# Fitting a nanobody to a BrnT toxin

How do you grip a surface that is both charged and greasy? On this BrnT family toxin from Methanomicrobia, the site mixes arginines and histidines with valine, leucine and phenylalanine, spread over strands and helices. A binder has to cover nonpolar surface while leaving the charges around it access to water or a suitable partner.

The target sequence: MRIKRLNWDKRNVFHIARHRITVKDVEDACSDRHIARKVRDRYLIYAETKAGRHIFIVLEKTGDNFRPITARDVSESEKKIYKKKMK

The starting nanobody: EVQLVESGGGLVEAGGSLRLSCVASGLTFVEYDMAWFRQVPGQEREFVSHISWNGRDTYYADSVKGRFTISRDNAKNAMYLQMNELKPDDTAVYYCAAKIDSDGDPPDPGEYDFWGQGTQVTVSS

Here is the predicted structure of the unmutated complex.
């Protein structure tokens, strides 16, 4: 899935910081290799960062752009599922 | 196809207990926050309880705090509601609901992505 632009505001930046995830972490994950799928009006992104961190990101579409709703580290059980899908 | 199937409802005397189950299929369960809602005919759905995807954050309506306990078993794709000290006012159809991305306060009913068909709980006095 091609992600052109992410919209950031005080609320979503603060929200992901609670999980120790930065704007840069999400930006890098979305521009690099990732799994994307759509559930209703949400886009679910799984990515492995260059540092080996596995993160799960939820986006909502806002016009031609996307707004991150949340981002978090993935559980060990999730890694197992997503690693299958990556290869 | 996503399915949420509730079970465990029934008729119980006031002061009794019931345990509701919700089994999910057609989704990656560990990605979802889960909730219980209830509805009496002619009224809007009422929030009962919410549990985060990893089970660490739980929320309860004031009317059920201390009596109801929400839990989940991600290995079984299941969520549960242990209902103790049941009152006639708890009589309702109970619905299981699932939402991607709830990390805080329980969302409004319109924000949940998937719903079960409901299970009837009737508490006699």
């Amino acid at each position: 899935m091609r992600i052109k632009r992410l919209n950031w505001d005080k609320r979503n930046v603060f929200h992901i910081a609670r999980h120790r995830i930065t704007v840069k972490d999400v930006e890098d994950a979305c521009s690099d290799r990732h799994i994307a799928r759509k559930v209703r009006d949400r886009y679910l992104i799984y990515a492995e960062t260059k540092a080996g961190r596995h993160i799960f990101i939820v986006l909502e579409k806002t016009g031609d752009n996307f707004r991150p709703i949340t981002a978090r580290d993935v559980s060990e059980s999730e890694k197992k599922i997503y690693k299958k899908k990556m290869k | 196809e996503v399915q949420l199937v509730e079970s465990g409802g029934g008729l119980v005397e006031a002061g009794g207990s019931l345990r509701l189950s919700c089994v999910a299929s057609g989704l990656t369960f560990v990605e979802y926050d889960m909730a219980w809602f209830r509805q009496v005919p002619g009224q809007e759905r009422e929030f009962v309880s919410h549990i985060s995807w990893n089970g660490r954050d739980t929320y309860y309506a004031d009317s059920v705090k201390g009596r109801f306990t929400i839990s989940r078993d991600n290995a079984k794709n299941a969520m549960y509601l242990q209902m103790n000290e049941l009152k006639p006012d708890d009589t309702a159809v109970y619905y299981c609901a699932a939402k991607i991305d709830s990390d805080g306060d329980p969302p409004d009913p319109g924000e949940y992505d998937f719903w079960g068909q409901g299970t009837q709980v009737t508490v006699s006095s």

Residues are numbered sequentially along each chain, without an antibody numbering scheme. All structures and binding changes here are a computer model's predictions, not laboratory observations. Each mutant is compared with the parent sequence, meaning the best design up to that point. Mutations are always in the nanobody, whose binding loops are CDR1, CDR2 and CDR3.

1. Problem: What does Trp53Tyr do in CDR2? Solution: The mutant is far superior by the score and becomes the parent sequence. Tryptophan lay against the target's Arg72. Tyrosine keeps that contact, reaches Ser75 and Glu78, and hydrogen bonds to the backbone of Asp73. A smaller ring tipped with a hydroxyl may suit this polar edge better, although contacts also shift in the other loops.

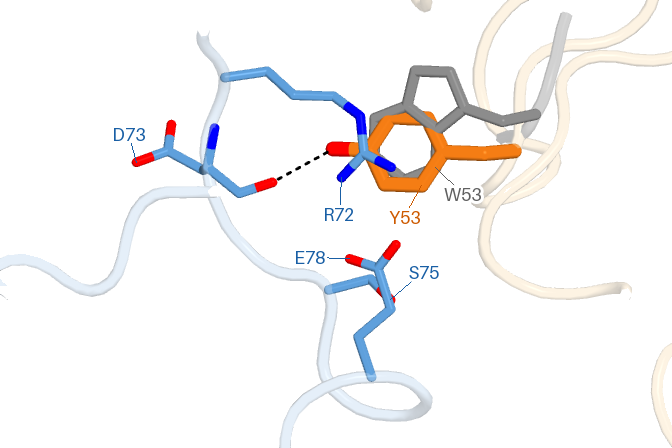
Trp53Tyr beside Arg72, Asp73, Ser75 and Glu78, with the old side chain gray, the new one orange and target residues blue. Here and below, any dashes link polar atoms that lie close in one sampled model; the text follows the consensus of the predictions, so the two can differ.

2. Problem: How does Val30Lys+Glu31Val fare in CDR1? Solution: By the score it is far inferior, and the model cannot place it reliably. Val30 rested on the target's Ser77 and Glu78, while Glu31 formed a salt bridge with Arg37 and a hydrogen bond with Tyr46. Valine can replace neither side-chain bond, a plausible cost, but the lysine could also be responsible.

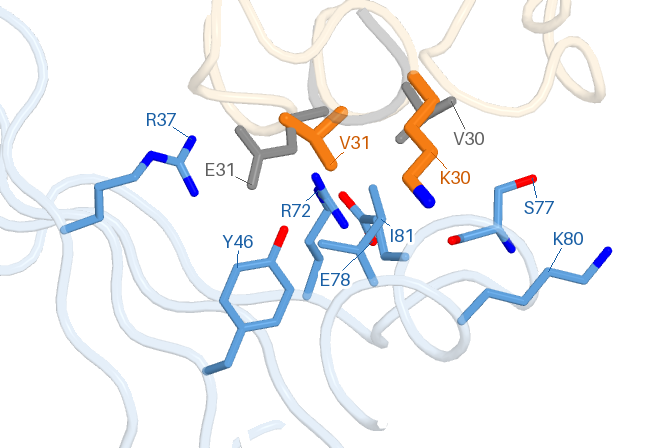
Val30Lys+Glu31Val overlaid on the parent's pose, near target Arg37, Tyr46, Ser77 and Glu78.

3. Problem: What follows from Asp101Met in CDR3? Solution: This mutant is superior by the score and is carried forward. Aspartate touched the target's Ile69, whereas methionine settles against Phe56 and Arg72. A long, flexible, nonpolar chain probably suits the aromatic ring and the arginine's hydrocarbon stem. Elsewhere, the binder's Asp57 gains a salt bridge to target Arg18, and the backbone of Val30 replaces that of Glu31 in bonding to target Arg72.

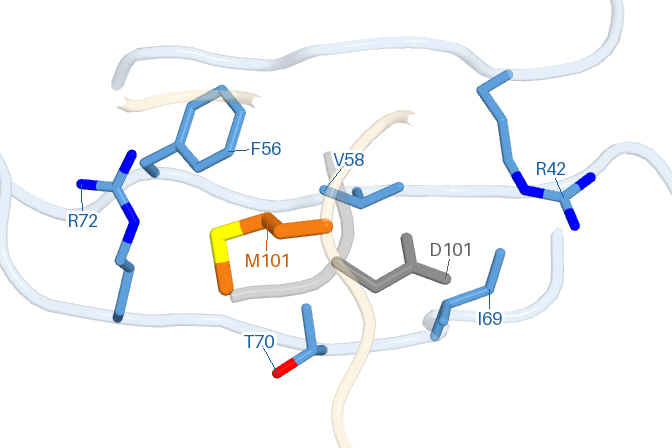
Asp101Met among target Phe56, Ile69, Thr70 and Arg72.

4. Problem: What about Thr28Ser+Tyr53Glu, spanning CDR1 and CDR2? Solution: The pair scores as far inferior, with no dependable binding pose. Thr28 only grazed the target's Arg37, Glu78 and Ile81, while Tyr53 leaned on Arg72. Glutamate might look like a natural partner for arginine, but it gives up the ring's broad face. That may be the larger loss, though the mutations are not separated here.

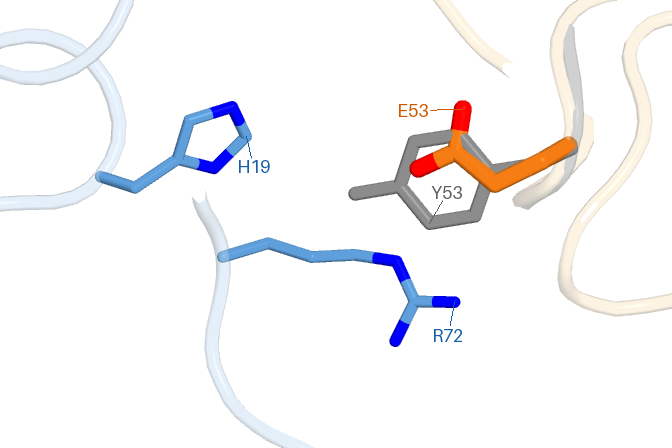
Tyr53Glu superimposed on the parent's pose, with target His19 and Arg72.

5. Problem: Where does Thr28Ile+Asp113Ser, in CDR1 and CDR3, lead? Solution: It is superior by the score, and both mutations join the parent sequence. Where threonine hardly reached the target, isoleucine packs against Ile81 and Lys85 on a helix. Serine retains the packing and backbone hydrogen bond with target Arg40 while removing a negative charge near Asp41. Added nonpolar contact and reduced repulsion could each help, so neither gets sole credit.

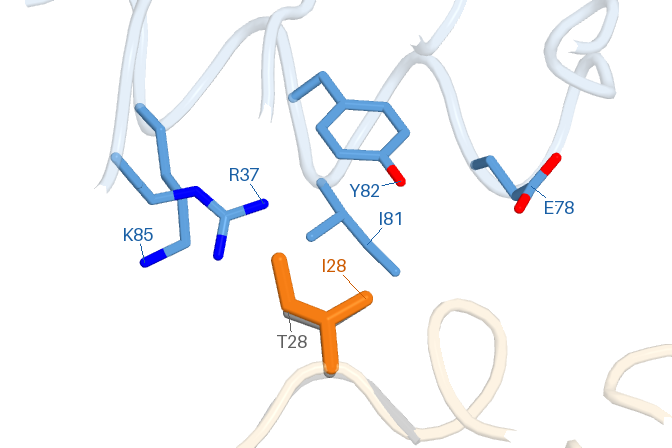
Thr28Ile next to target Glu78, Ile81, Tyr82 and Lys85.

6. Problem: What is the effect of Ser102Ile in CDR3? Solution: The score rates it far inferior. Serine merely brushed the target's Ile69 and Thr70. Isoleucine does make nonpolar contact with Ile69, but the binder's neighboring Asp103 loses touch with target His15. The bulky, branched side chain may displace this stretch of loop, costing more than the new contact returns.

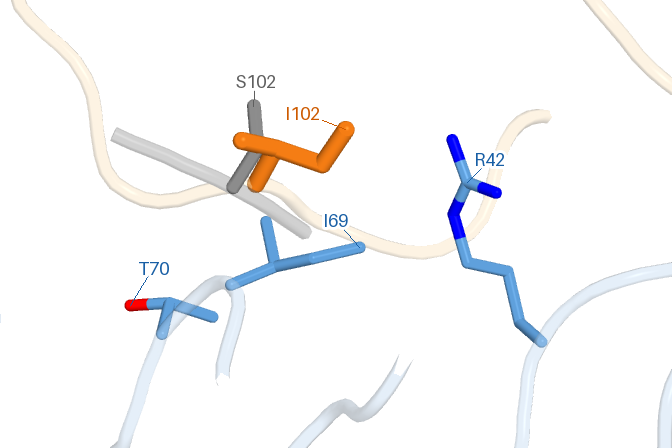
Ser102Ile with target Arg42, Ile69 and Thr70.

7. Problem: How does Glu31Asp+Ser113Gly, in CDR1 and CDR3, compare? Solution: It comes out far inferior by the score, and its placement is uncertain. Glu31 paired with the target's Arg37, lay on Phe56 and hydrogen bonded to Tyr82, while Ser113 held Arg40. Aspartate keeps the charge but may be too short for those partners, and glycine may loosen CDR3. Either could explain the result.

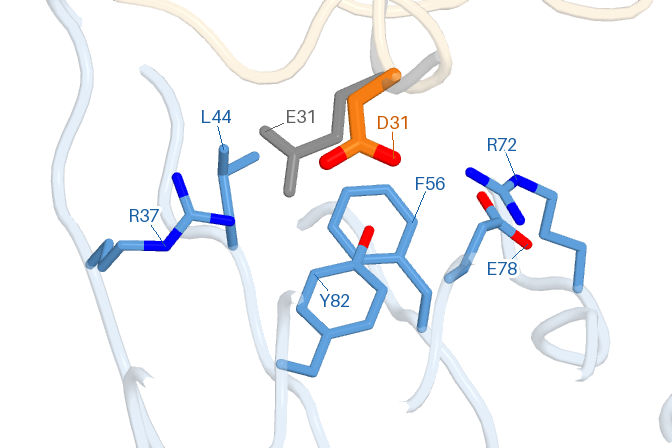
Glu31Asp laid onto the parent's pose, near target Arg37, Phe56 and Tyr82.

8. Problem: What happens with Tyr32Ser in CDR1? Solution: The mutant is far inferior by the score, and no convincing complex emerges. Tyrosine had only a glancing contact with the target's Val39, too little to explain such a drop. Its ring may instead support the nanobody's own loops, a job that serine is too small to do.

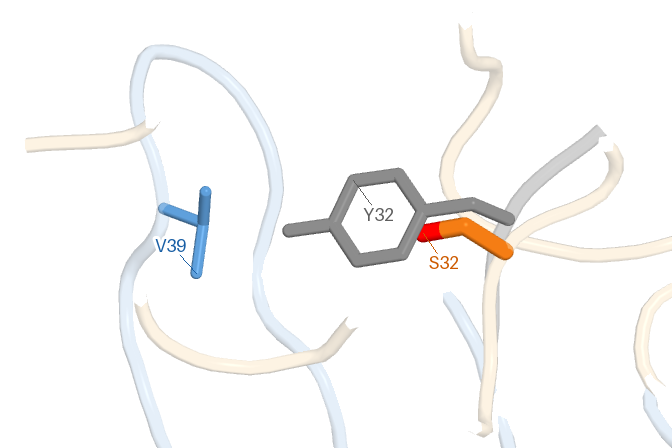
Tyr32Ser beside target Val39.

9. Problem: What does Ile100Phe bring to CDR3? Solution: It yields a far inferior score and no trustworthy pose. Isoleucine nestled among the target's Val39, Arg42, Leu44 and Val58, a largely nonpolar patch on the strands. Phenylalanine is hydrophobic too, but its larger, rigid ring probably cannot fit the space that the branched chain occupied.

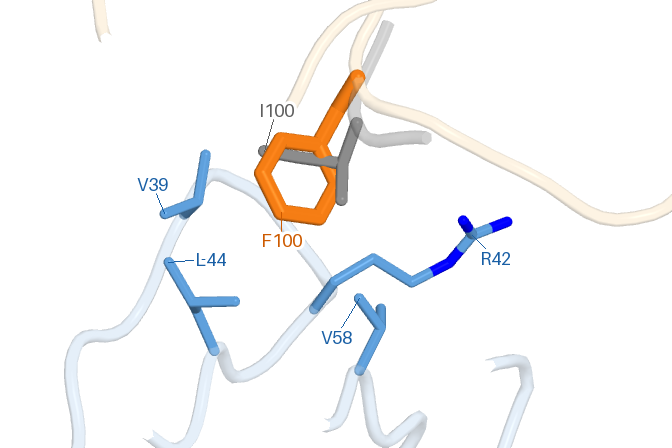
Ile100Phe amid target Val39, Arg42, Leu44 and Val58.

10. Problem: What comes of Tyr53Arg+Asp105Ser, in CDR2 and CDR3? Solution: This combination is far inferior by the score, and the model finds no firm placement. Tyr53 rested on the target's Arg72, so the mutation trades a ring for a potentially repulsive positive charge. Asp105 had no consistent target contact, but an effect on loop shape cannot be excluded.

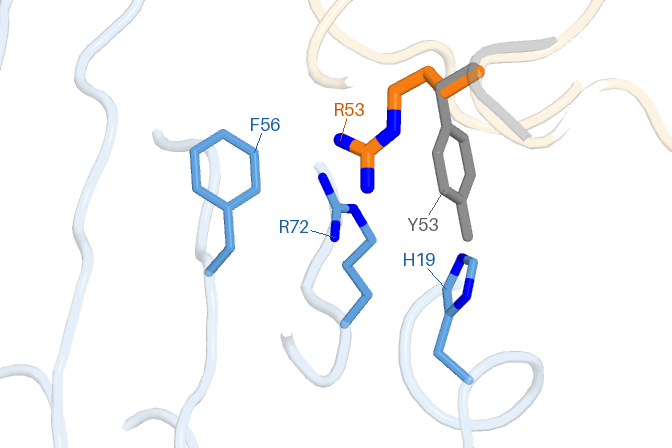
Tyr53Arg overlaid on the parent's pose, with target His19, Phe56 and Arg72.

11. Problem: How does Phe114Tyr play out in CDR3? Solution: By the score, the mutant is inferior. Both rings lie against the target's Val39 and Arg40, so the contacts do not explain the difference. One possibility is that the added hydroxyl gives up some water without finding a hydrogen-bonding partner.

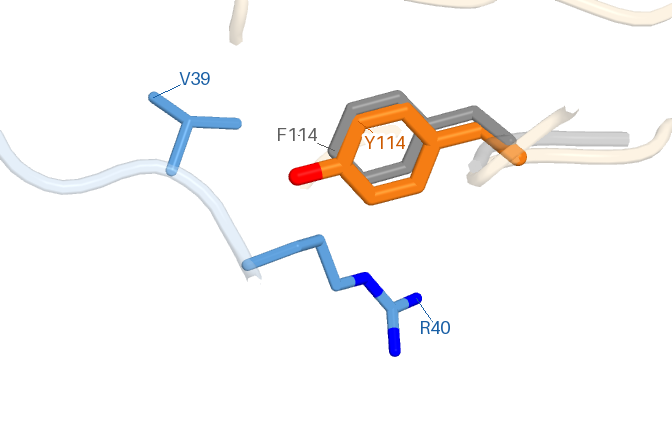
Phe114Tyr alongside target Val39 and Arg40.

12. Problem: What does Met101Ser change in CDR3? Solution: The result is far inferior by the score. Methionine covered the target's Phe56, Thr70 and Arg72, and serine exchanges that packing for a hydrogen bond to Arg72. CDR1 shifts too: Val30 loses its backbone bond to target Arg72, and Glu31 leaves Phe56. A small polar group seems unable to replace methionine's nonpolar bulk.

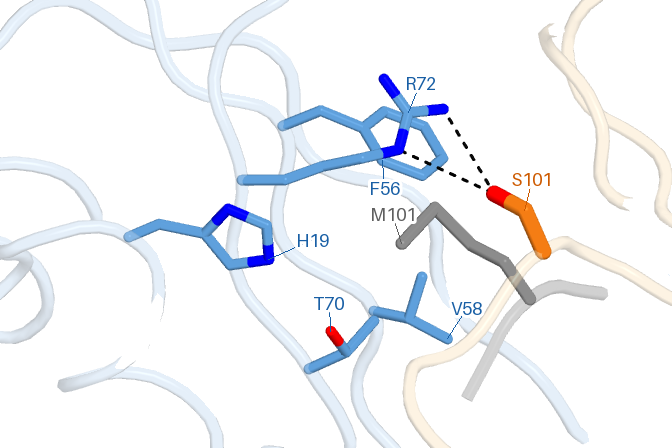
Met101Ser near target Phe56, Thr70 and Arg72.

13. Problem: And Met101Glu, at the same position? Solution: Glutamate is inferior to methionine by the score. It hydrogen bonds to the target's His15, His19 and Thr70, but gives up the packing on Phe56 and Arg72, and the binder's Val30 loses its backbone bond to Arg72. These polar contacts may offer partial compensation. Taken with aspartate and serine, the result suggests that nonpolar coverage matters more here.

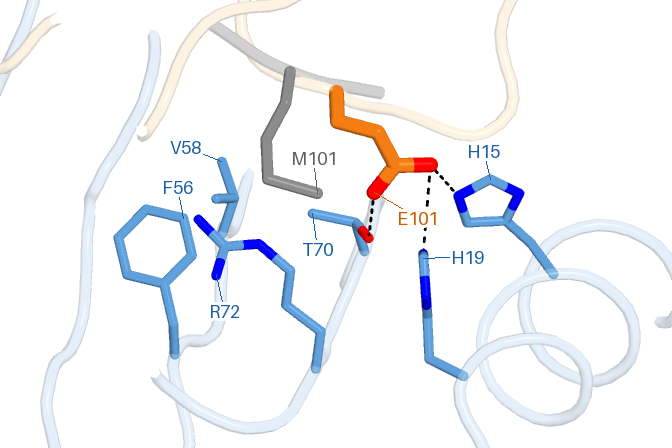
Met101Glu with target His15, His19, Phe56, Thr70 and Arg72.

14. Problem: Where does Tyr53Val leave CDR2? Solution: The score marks it as far inferior. Tyrosine lay against the target's Arg72, which valine scarcely reaches. With only this residue changed, the inference is cleaner than in the double mutants: nonpolar character alone seems insufficient without the reach and flat face of a ring.

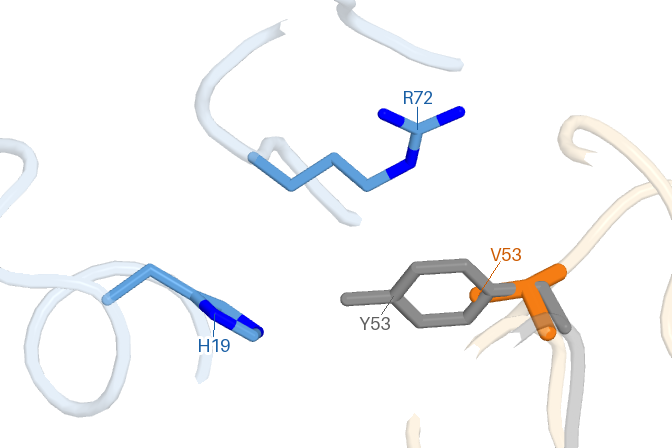
Tyr53Val beside target His19 and Arg72.

15. Problem: What does Ser113Lys do in CDR3? Solution: The mutant is about level by the score, so the parent sequence keeps serine. Lysine still rests against the target's Arg40, but the backbone hydrogen bond to it disappears, and no salt bridge forms with nearby Asp41. This position appears to have room for quite different polar side chains.

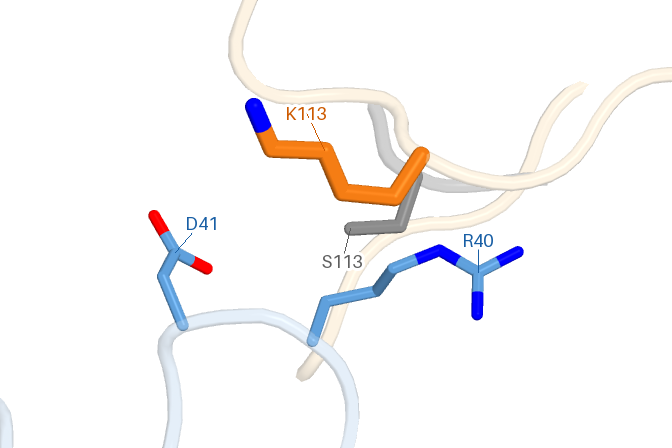
Ser113Lys near target Arg40 and Asp41.

16. Problem: How does Ile28Phe fare in CDR1? Solution: It proves inferior by the score. Phenylalanine keeps isoleucine's contacts with the target's Ile81 and Lys85 and also reaches Arg37. The contacts alone do not account for the decline, though a rigid ring may fit this helix surface less comfortably than a compact aliphatic chain.

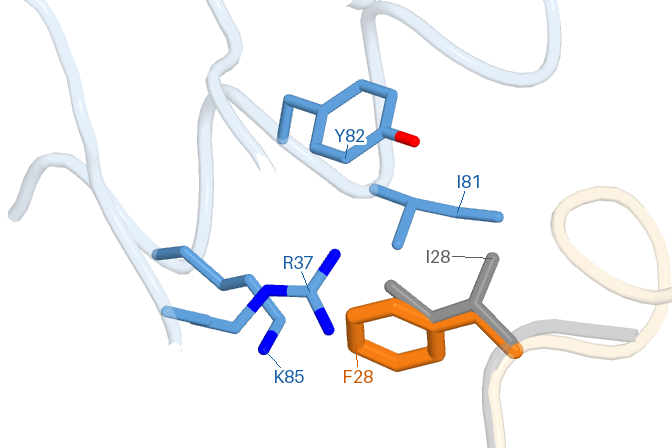
Ile28Phe among target Arg37, Ile81, Tyr82 and Lys85.

17. Problem: What follows from Ile100Leu in CDR3? Solution: The mutant scores as far inferior. Leucine still meets the target's Val39, Arg42 and Leu44, but loses Val58. The two side chains are isomers that branch at different carbons. Together with the phenylalanine result, this suggests that the patch selects for shape as well as hydrophobicity.

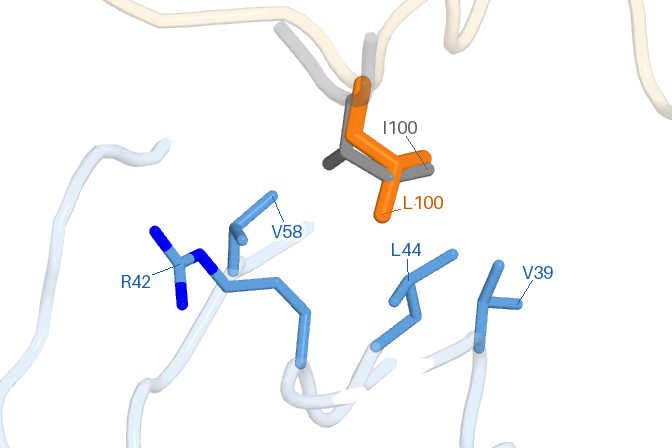
Ile100Leu against target Val39, Arg42, Leu44 and Val58.

18. Problem: What is the effect of Tyr53Ala in CDR2? Solution: Alanine is far inferior by the score. Its methyl group only skims the target's Arg72, where tyrosine made real contact. As with valine, the likely cost is lost coverage of the arginine, though the earlier comparison with tryptophan indicates that size is not everything.

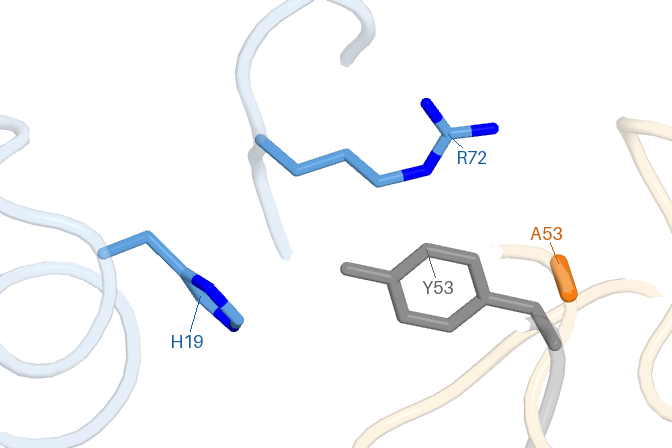
Tyr53Ala with target His19 and Arg72.

The best design overall carries Thr28Ile+Trp53Tyr+Asp101Met+Asp113Ser. It is far superior to the starting nanobody by the score, and its interface is predicted with confidence.

The final sequence: EVQLVESGGGLVEAGGSLRLSCVASGLIFVEYDMAWFRQVPGQEREFVSHISYNGRDTYYADSVKGRFTISRDNAKNAMYLQMNELKPDDTAVYYCAAKIMSDGDPPDPGEYSFWGQGTQVTVSS

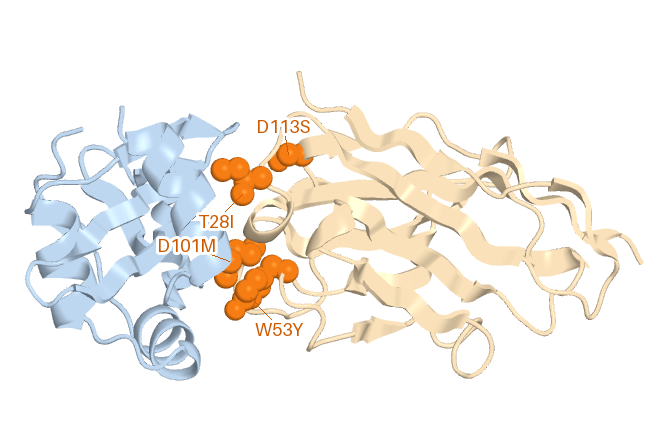
The whole final complex, with the target pale blue, the binder pale orange and side chains that differ from the start as orange spheres.

So what does this target want? The predictions favor closely fitted nonpolar side chains on its strands. In the binder, that means Ile100 against the target's Val39, Arg42, Leu44 and Val58; Met101 across Phe56, Thr70 and Arg72; and Phe114 on Val39 and Arg40. They also favor tyrosine at binder position 53, whose lasting contact is with target Arg72, and isoleucine over phenylalanine at 28, facing target Ile81 and Lys85.

Polar contacts complete the modelled interface. The binder's Glu31 pairs with target Arg37 and bonds to Tyr82, and it is sensible to keep, although it was only changed in double mutants. Binder Asp57 pairs with target Arg18, and the backbones of Val30 and Ser113 bond to target Arg72 and Arg40, respectively. Position 113 accepts serine or lysine about equally.

The predictions argue against shrinking the binder's Tyr53 or Tyr32, reshaping Ile100, putting a polar or acidic residue at 101, placing a bulky isoleucine at 102, or adding a hydroxyl to Phe114. For all the charge on this surface, they favor getting the shape of the packing right over simply adding contacts.